The target is UPF0346 protein LSEI_1394 from *Lacticaseibacillus paracasei*.

Target sequence: MHRTFYEYLMTLRNPNDHSEIAEFAKNAFLDQSFPKQEKDYHRLSDYLELNGNYLPSMAVFDETYRAYEASESTGGDSYQ

Starting minibinder: PFFFNLEGMSPEELRELLIAIERYRLRAKFDRVHKKLKEAKERGDEEGIIKAQREIEEVQQEFKELAAQ

Co-folded model of the target and the binder:
Amino acid sequence: MHRTFYEYLMTLRNPNDHSEIAEFAKNAFLDQSFPKQEKDYHRLSDYLELNGNYLPSMAVFDETYRAYEASESTGGDSYQ
Amino acid sequence: PFFFNLEGMSPEELRELLIAIERYRLRAKFDRVHKKLKEAKERGDEEGIIKAQREIEEVQQEFKELAAQ
Repeated sequence: MHRTFYEYLMTLRNPNDHSEIAEFAKNAFLDQSFPKQEKDYHRLSDYLELNGNYLPSMAVFDETYRAYEASESTGGDSYQ
Repeated sequence: PFFFNLEGMSPEELRELLIAIERYRLRAKFDRVHKKLKEAKERGDEEGIIKAQREIEEVQQEFKELAAQ
């Protein structure tokens, strides 16, 4: 099973965590237009460049996406 | 960072490189203007907040223009 970026990001929501990544997750949850089925870095980047003013930096997105890739690569390689 | 060999580029590859360079520049500007907003909010600088919000709108417009290419 391969999660979408949104599904991964929602695992990072934590109301007691004030880190930039946790804030990104919180704001993305509230963003009704977020592309929830998207997995592609460039399409997610394009969306956030145009619609992600809640994001404190694109660097936060890049860090989060790398963690997503790492998570899916480790869990995905032996899935089936 | 990438090393790039211009002599082997097709026109399409050159166009893609130039778009990528501009996107990189706009991403840096995105980060800079959002940092300005965060810092203005932390110090209660209402004029700084308004200025940073205008700069954020400018960056958003620049991304729209780049995407239209």

All structures and binding outcomes here are computer predictions, judged by a model's scoring of the interface rather than by experiment.

## Mutant 1

The binder mutations P1N, R23K and Q60K improve predicted binding, and this mutant becomes the incumbent. On binder helix 2, Lys23 keeps arginine's salt bridges to target Asp46 and Glu49. On helix 3, Lys60 rests against target Leu50, whose backbone the glutamine had hydrogen-bonded. Binder residue 1, in a loop, makes no steady contact either way.

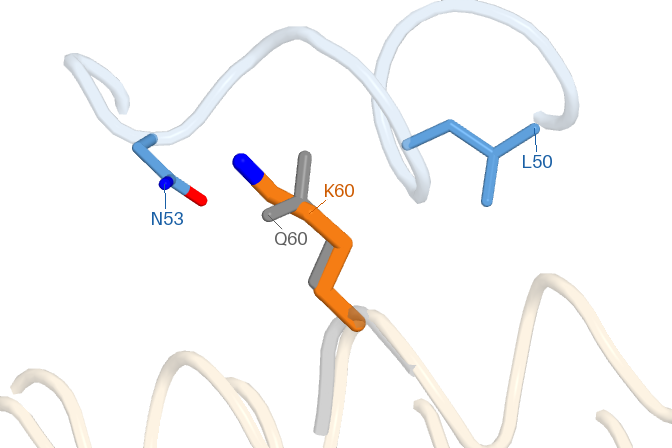
Q60K beside target Leu50 and Asn53, with the old side chain gray, the new one orange and target residues blue. Here and below, any dashes link polar atoms that lie close in one sampled model; the description keeps to bonds found in a majority of the models.

## Mutant 2

With the reversion K23R, the modelled interaction gets weaker. Both side chains pair with target Asp46 and Glu49, but binder Arg27 loses its hydrogen bond to target Ser45, and binder Phe30 leaves target Leu55. Other contacts form, so the cause is uncertain; the slimmer lysine may suit its neighbors better.

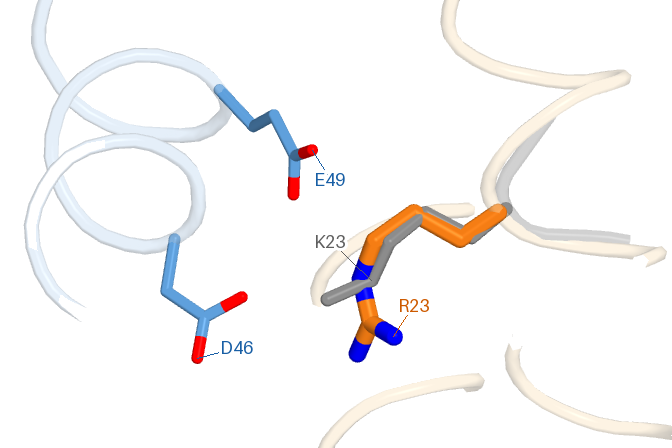
K23R beside target Asp46 and Glu49.

## Mutant 3

F30E greatly reduces predicted binding. From helix 2, the binder's phenylalanine lies against target Leu55, Ser57 and Met58. Glutamate still touches Ser57 and hydrogen-bonds to the Met58 backbone, but the binder shifts and its Asp31 loses that same backbone bond. A charge probably fits poorly on this largely nonpolar patch.

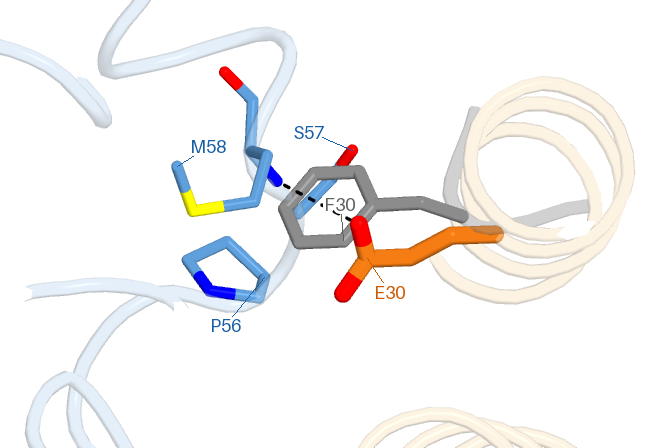
F30E near target Pro56, Ser57 and Met58, with the old binder overlaid on the new pose.

## Mutant 4

R27Q is far inferior by the score. Arg27, on binder helix 2, hydrogen-bonds to target Tyr41 and Ser45, forms salt bridges with Glu49 and Asp62, and touches Met58. The shorter, neutral glutamine cannot supply those bridges, and the model finds no reliable placement for the binder.

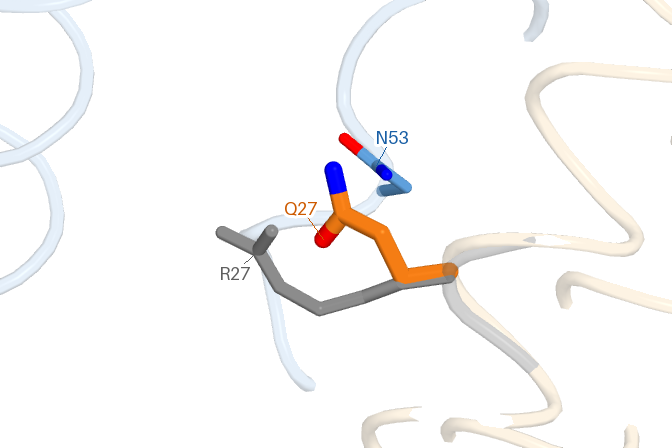
R27Q with target Asn53, the old binder superimposed on the new pose.

## Mutant 5

Together, R27H, F30Y and H34N make the modelled interaction much weaker. Besides altering binder positions 27 and 30, they remove His34, which reaches from helix 2 to target Asn53 and the Leu55 backbone. No dependable complex emerges, and no single mutation can be blamed.

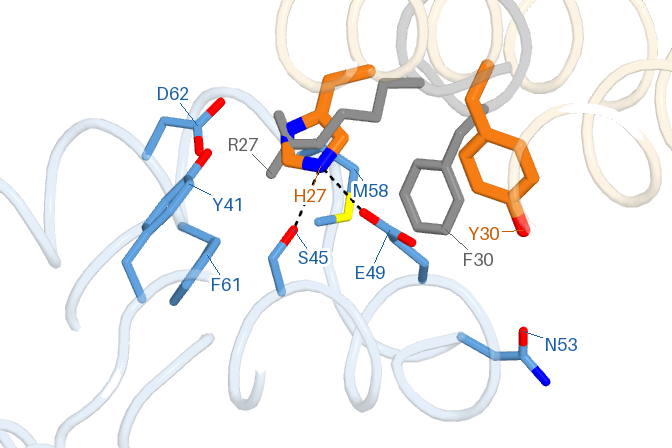
R27H and F30Y among target residues including Ser45, Glu49 and Met58.

## Mutant 6

Predicted binding falls sharply with F30N, D31I and H34T. The incumbent's Asp31, on helix 2, touches target Ser57 and Met58 and hydrogen-bonds to the latter's backbone, which an isoleucine side chain cannot do. Both neighboring rings also disappear, and the binder's placement becomes uncertain.

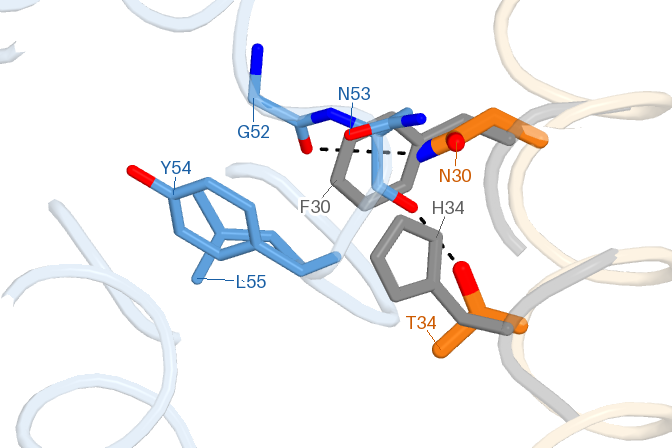
F30N and H34T near target Gly52 through Leu55, with the old binder overlaid on the new pose.

## Mutant 7

E16Q, I21M and R27H strengthen the modelled interaction, and all are carried forward. Binder positions 16 and 21, on helix 2, have no steady target contact before or after. His27 gives up target Tyr41 and Asp62 but hydrogen-bonds to Ser45 and Glu49 while lying against Glu49 and Met58. Histidine alone is therefore unlikely to explain mutant 5.

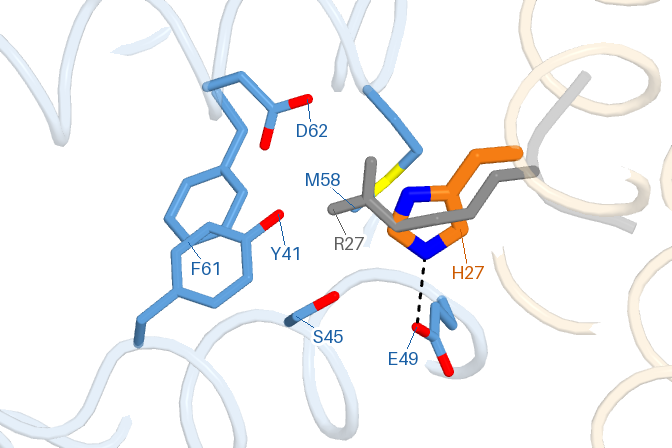
R27H amid target Tyr41, Ser45, Glu49, Met58, Phe61 and Asp62.

## Mutant 8

The combination H27R, F30E and H34R is far inferior by the score. It replaces the binder rings that meet target Glu49, Met58 and Asn53 with charged chains, and yields no trustworthy pose. F30E, damaging by itself, is a likely contributor.

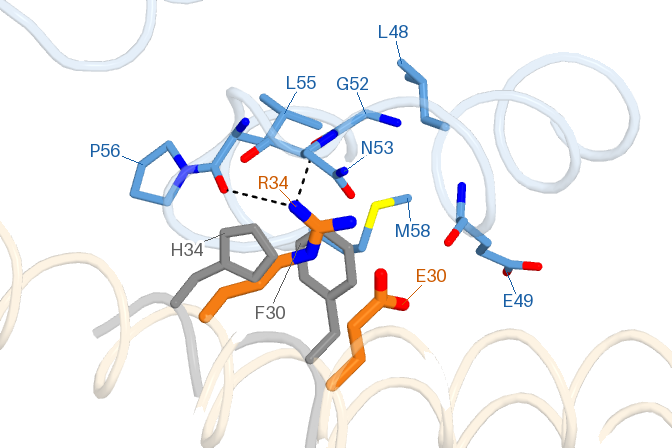
H34R and F30E near target residues including Glu49, Asn53 and Met58.

## Mutant 9

K23R, F30M and F63K greatly reduce predicted binding. The binder loses the rings of Phe30, against target Ser57 and Met58, and Phe63, which reaches target Glu49 from helix 3. Flexible chains may replace these flat surfaces poorly, but the new complex is too uncertain to interpret.

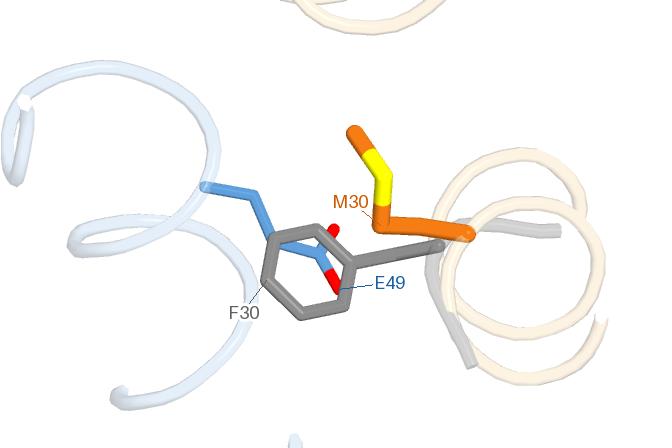
F30M near target Glu49, with the old binder laid over the new pose.

## Mutant 10

The modelled interaction gets much weaker with H27R, F30L and H34W. Binder Arg27 recovers its earlier contacts, and Trp34 spreads across target Leu48, Gly52, Asn53, Leu55, Ser57 and Met58. However, binder Leu30 meets target Glu49 instead of Ser57 and Met58, and binder Lys64 leaves target Leu50. Tryptophan's broad footprint apparently cannot compensate.

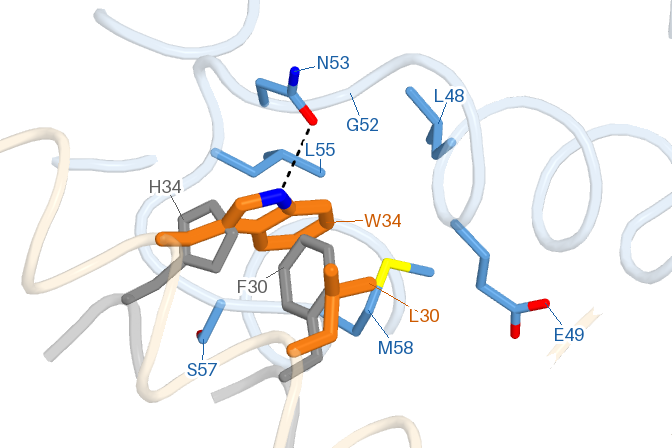
H34W and F30L with target residues including Glu49, Asn53, Leu55 and Met58.

## Mutant 11

K23R, H27R and F30E leave predicted binding far below the incumbent's. Both arginines form salt bridges, but as in mutant 3, the binder shifts and its Asp31 lets go of target Ser57 and the Met58 backbone. The repetition suggests that Glu30 competes with Asp31 for that backbone.

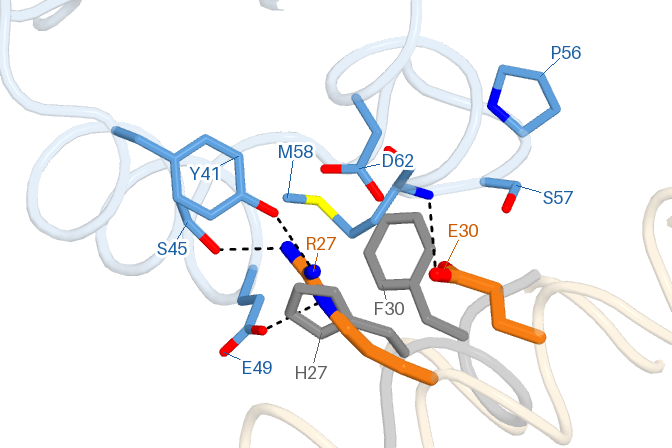
H27R and F30E beside target residues including Glu49, Ser57, Met58 and Asp62.

## Mutant 12

By the score, F63R is far inferior. Arginine might seem a natural partner for target Glu49, yet the binder no longer docks convincingly. The phenylalanine probably supplies packing against the glutamate's carbon chain that a positive charge cannot replace.

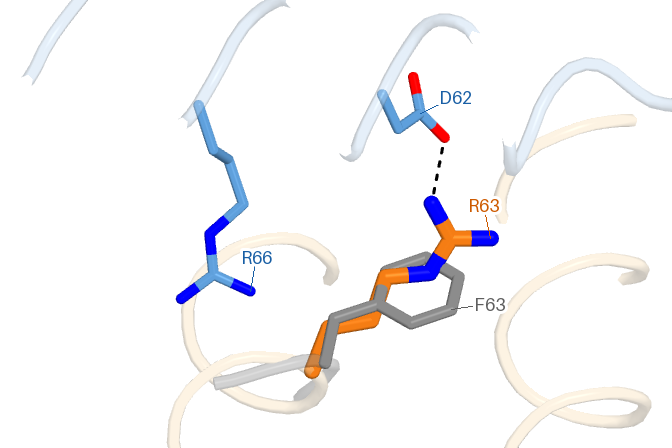
F63R with target Asp62 and Arg66, the old binder superimposed on the new pose.

## Mutant 13

H27R, F30W and D31E weaken the modelled interaction severely. Binder positions 30 and 31 stay aromatic and acidic, but both grow, and no reliable pose results. Their fit against target Ser57 and Met58 may depend on size, although neither mutation is tested alone.

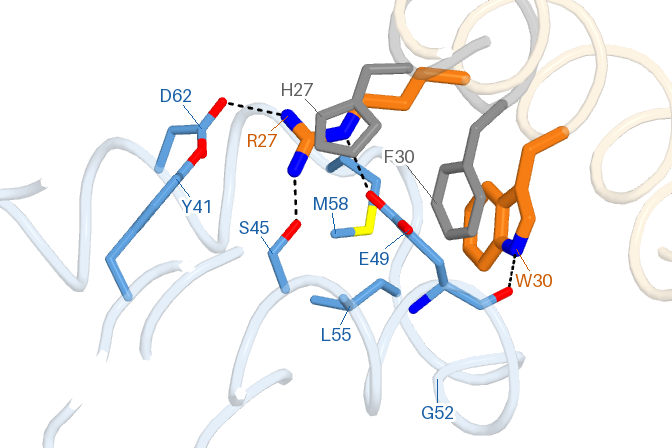
F30W and H27R among target residues including Ser45, Glu49, Leu55 and Met58.

## Mutant 14

With H27V, F30N and F63Y, predicted binding drops steeply. The binder loses histidine's hydrogen bonds to target Ser45 and Glu49 and phenylalanine's packing on target Met58, while its ring at position 63 gains a hydroxyl. The pose is too doubtful to separate these effects.

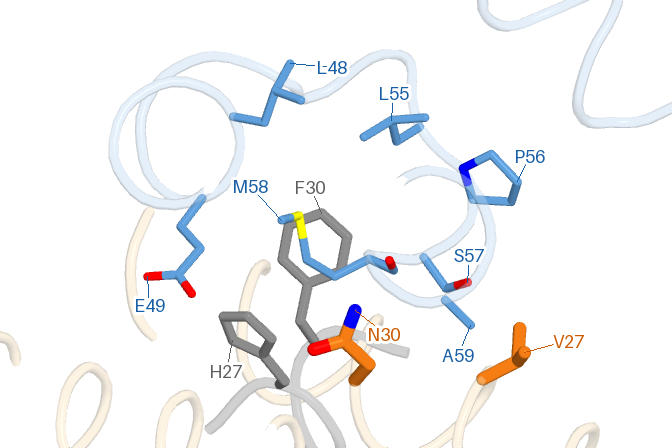
F30N and H27V near target residues including Glu49, Ser57 and Met58.

## Mutant 15

H27R alone reduces predicted binding. Arginine regains target Tyr41 and the salt bridges to Glu49 and Asp62, so a richer contact network need not be superior. Histidine's compact fit against Glu49 may matter more, and this reversion supports its share in the gain of mutant 7.

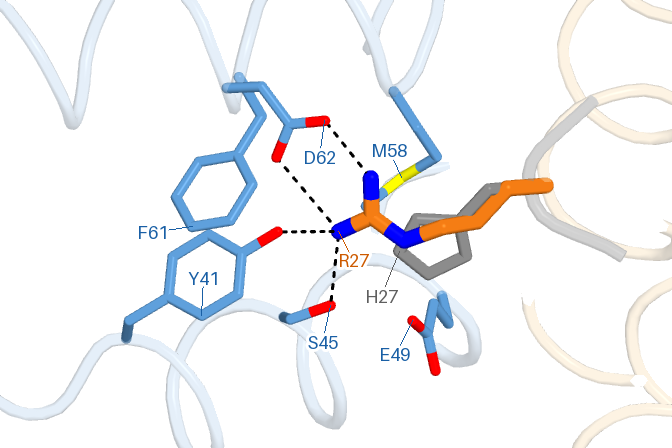
H27R amid target Tyr41, Ser45, Glu49, Met58, Phe61 and Asp62.

## Mutant 16

D31L makes the modelled interaction far weaker. The incumbent's Asp31 hydrogen-bonds to the backbone of target Met58 and Ala59. Leucine has a similar branched shape but no polar tip, and the binder finds no settled position, suggesting that these bonds anchor it.

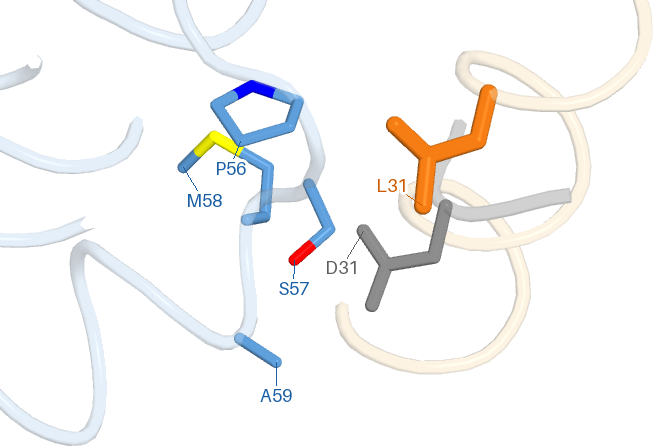
D31L beside target Pro56, Ser57, Met58 and Ala59.

## Mutant 17

H27V is far inferior by the score. Valine offers neither a ring to lay against target Glu49 and Met58 nor a hydrogen-bonding group for Ser45, and the docking becomes unreliable. A small hydrophobic side chain seems insufficient here.

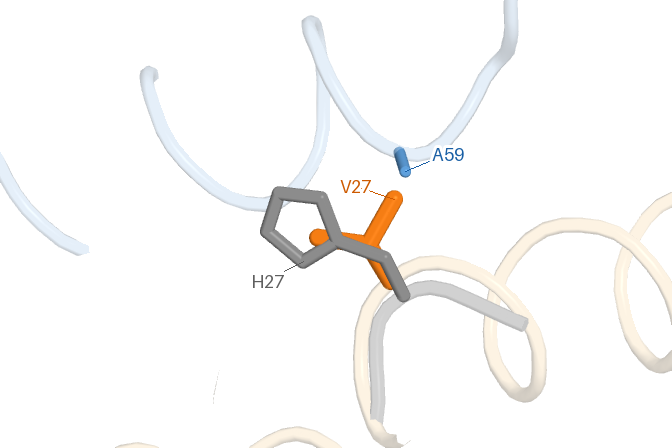
H27V near target Ala59, with the old binder overlaid on the new pose.

## Mutant 18

A28L slightly improves predicted binding and joins the incumbent. Neither residue at this helix 2 position steadily touches the target, so contacts do not explain the gain.

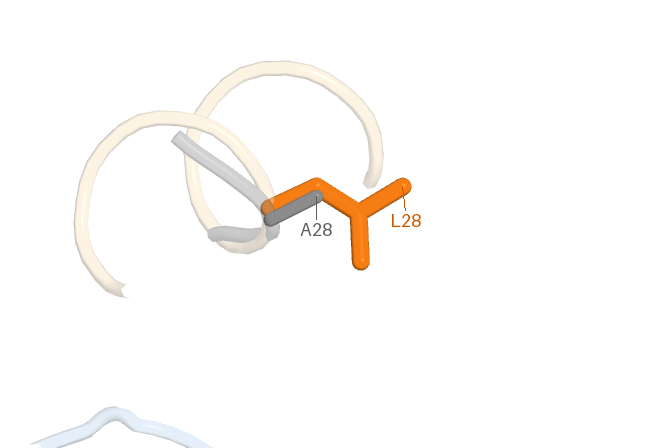
A28L, with no target residue close enough to draw.

## Mutant 19

N1P, Y24R and H27R greatly reduce predicted binding. Binder positions 1 and 24 make no steady target contact before or after. Arg27 resumes its familiar network, while binder Lys60 loses a hydrogen bond to target Asn53 and binder Lys64 leaves target Leu50. The loss exceeds that of H27R in mutant 15, hinting at indirect effects from the other mutations.

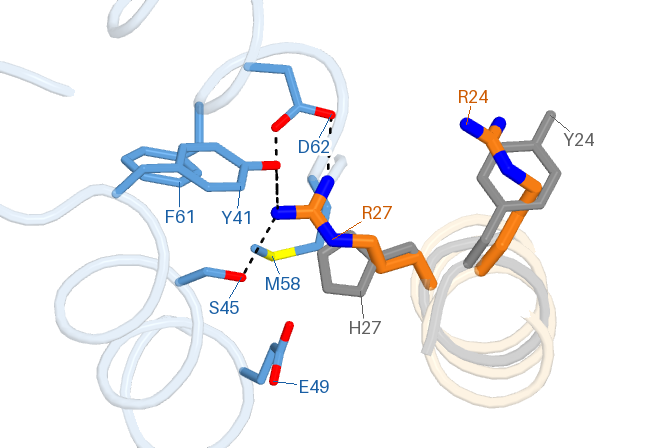
H27R and Y24R with target residues including Tyr41, Ser45, Glu49 and Asp62.

## What the predictions favor

The best design is mutant 18, far superior to the start by the score and with a confidently predicted interface. It carries P1N, E16Q, I21M, R23K, R27H, A28L and Q60K.

Final sequence: NFFFNLEGMSPEELRQLLIAMEKYRLHLKFDRVHKKLKEAKERGDEEGIIKAQREIEEVKQEFKELAAQ

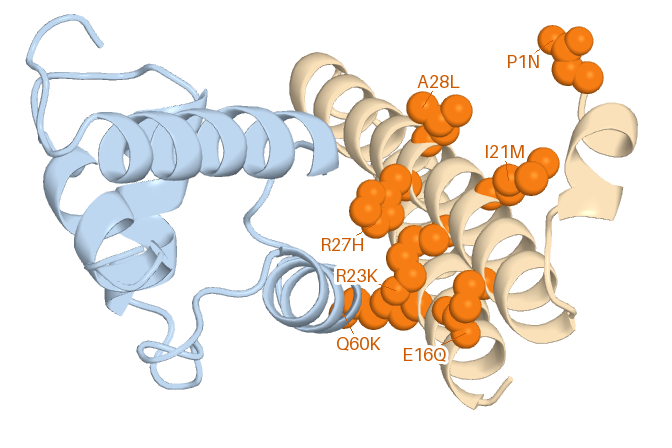
The final complex, with the target pale blue, the binder pale orange and side chains that differ from the start as orange spheres.

The predictions favor a binder whose helix 2 carries most of the interface. Lysine at position 23 pairs with target Asp46 and Glu49, and histidine at 27 combines packing with hydrogen bonds to target Ser45 and Glu49; each is preferred to arginine. Phenylalanine at 30 covers target Ser57 and Met58, while aspartate at 31 holds the Met58 backbone. Binder His34 meets target Asn53, though it is never varied alone. On helix 3, the model favors phenylalanine at 63 against target Glu49, with binder Lys60 and Lys64 along target Leu50, their individual contributions untested.

The changes to avoid are glutamine or valine at 27, glutamate at 30, leucine at 31 and arginine at 63. Every mutant that replaces Phe30 or Asp31 has much weaker predicted binding, although most also carry other mutations. Despite the target's acidic patch, the predictions favor well-fitted rings and a backbone hydrogen bond over additional salt bridges.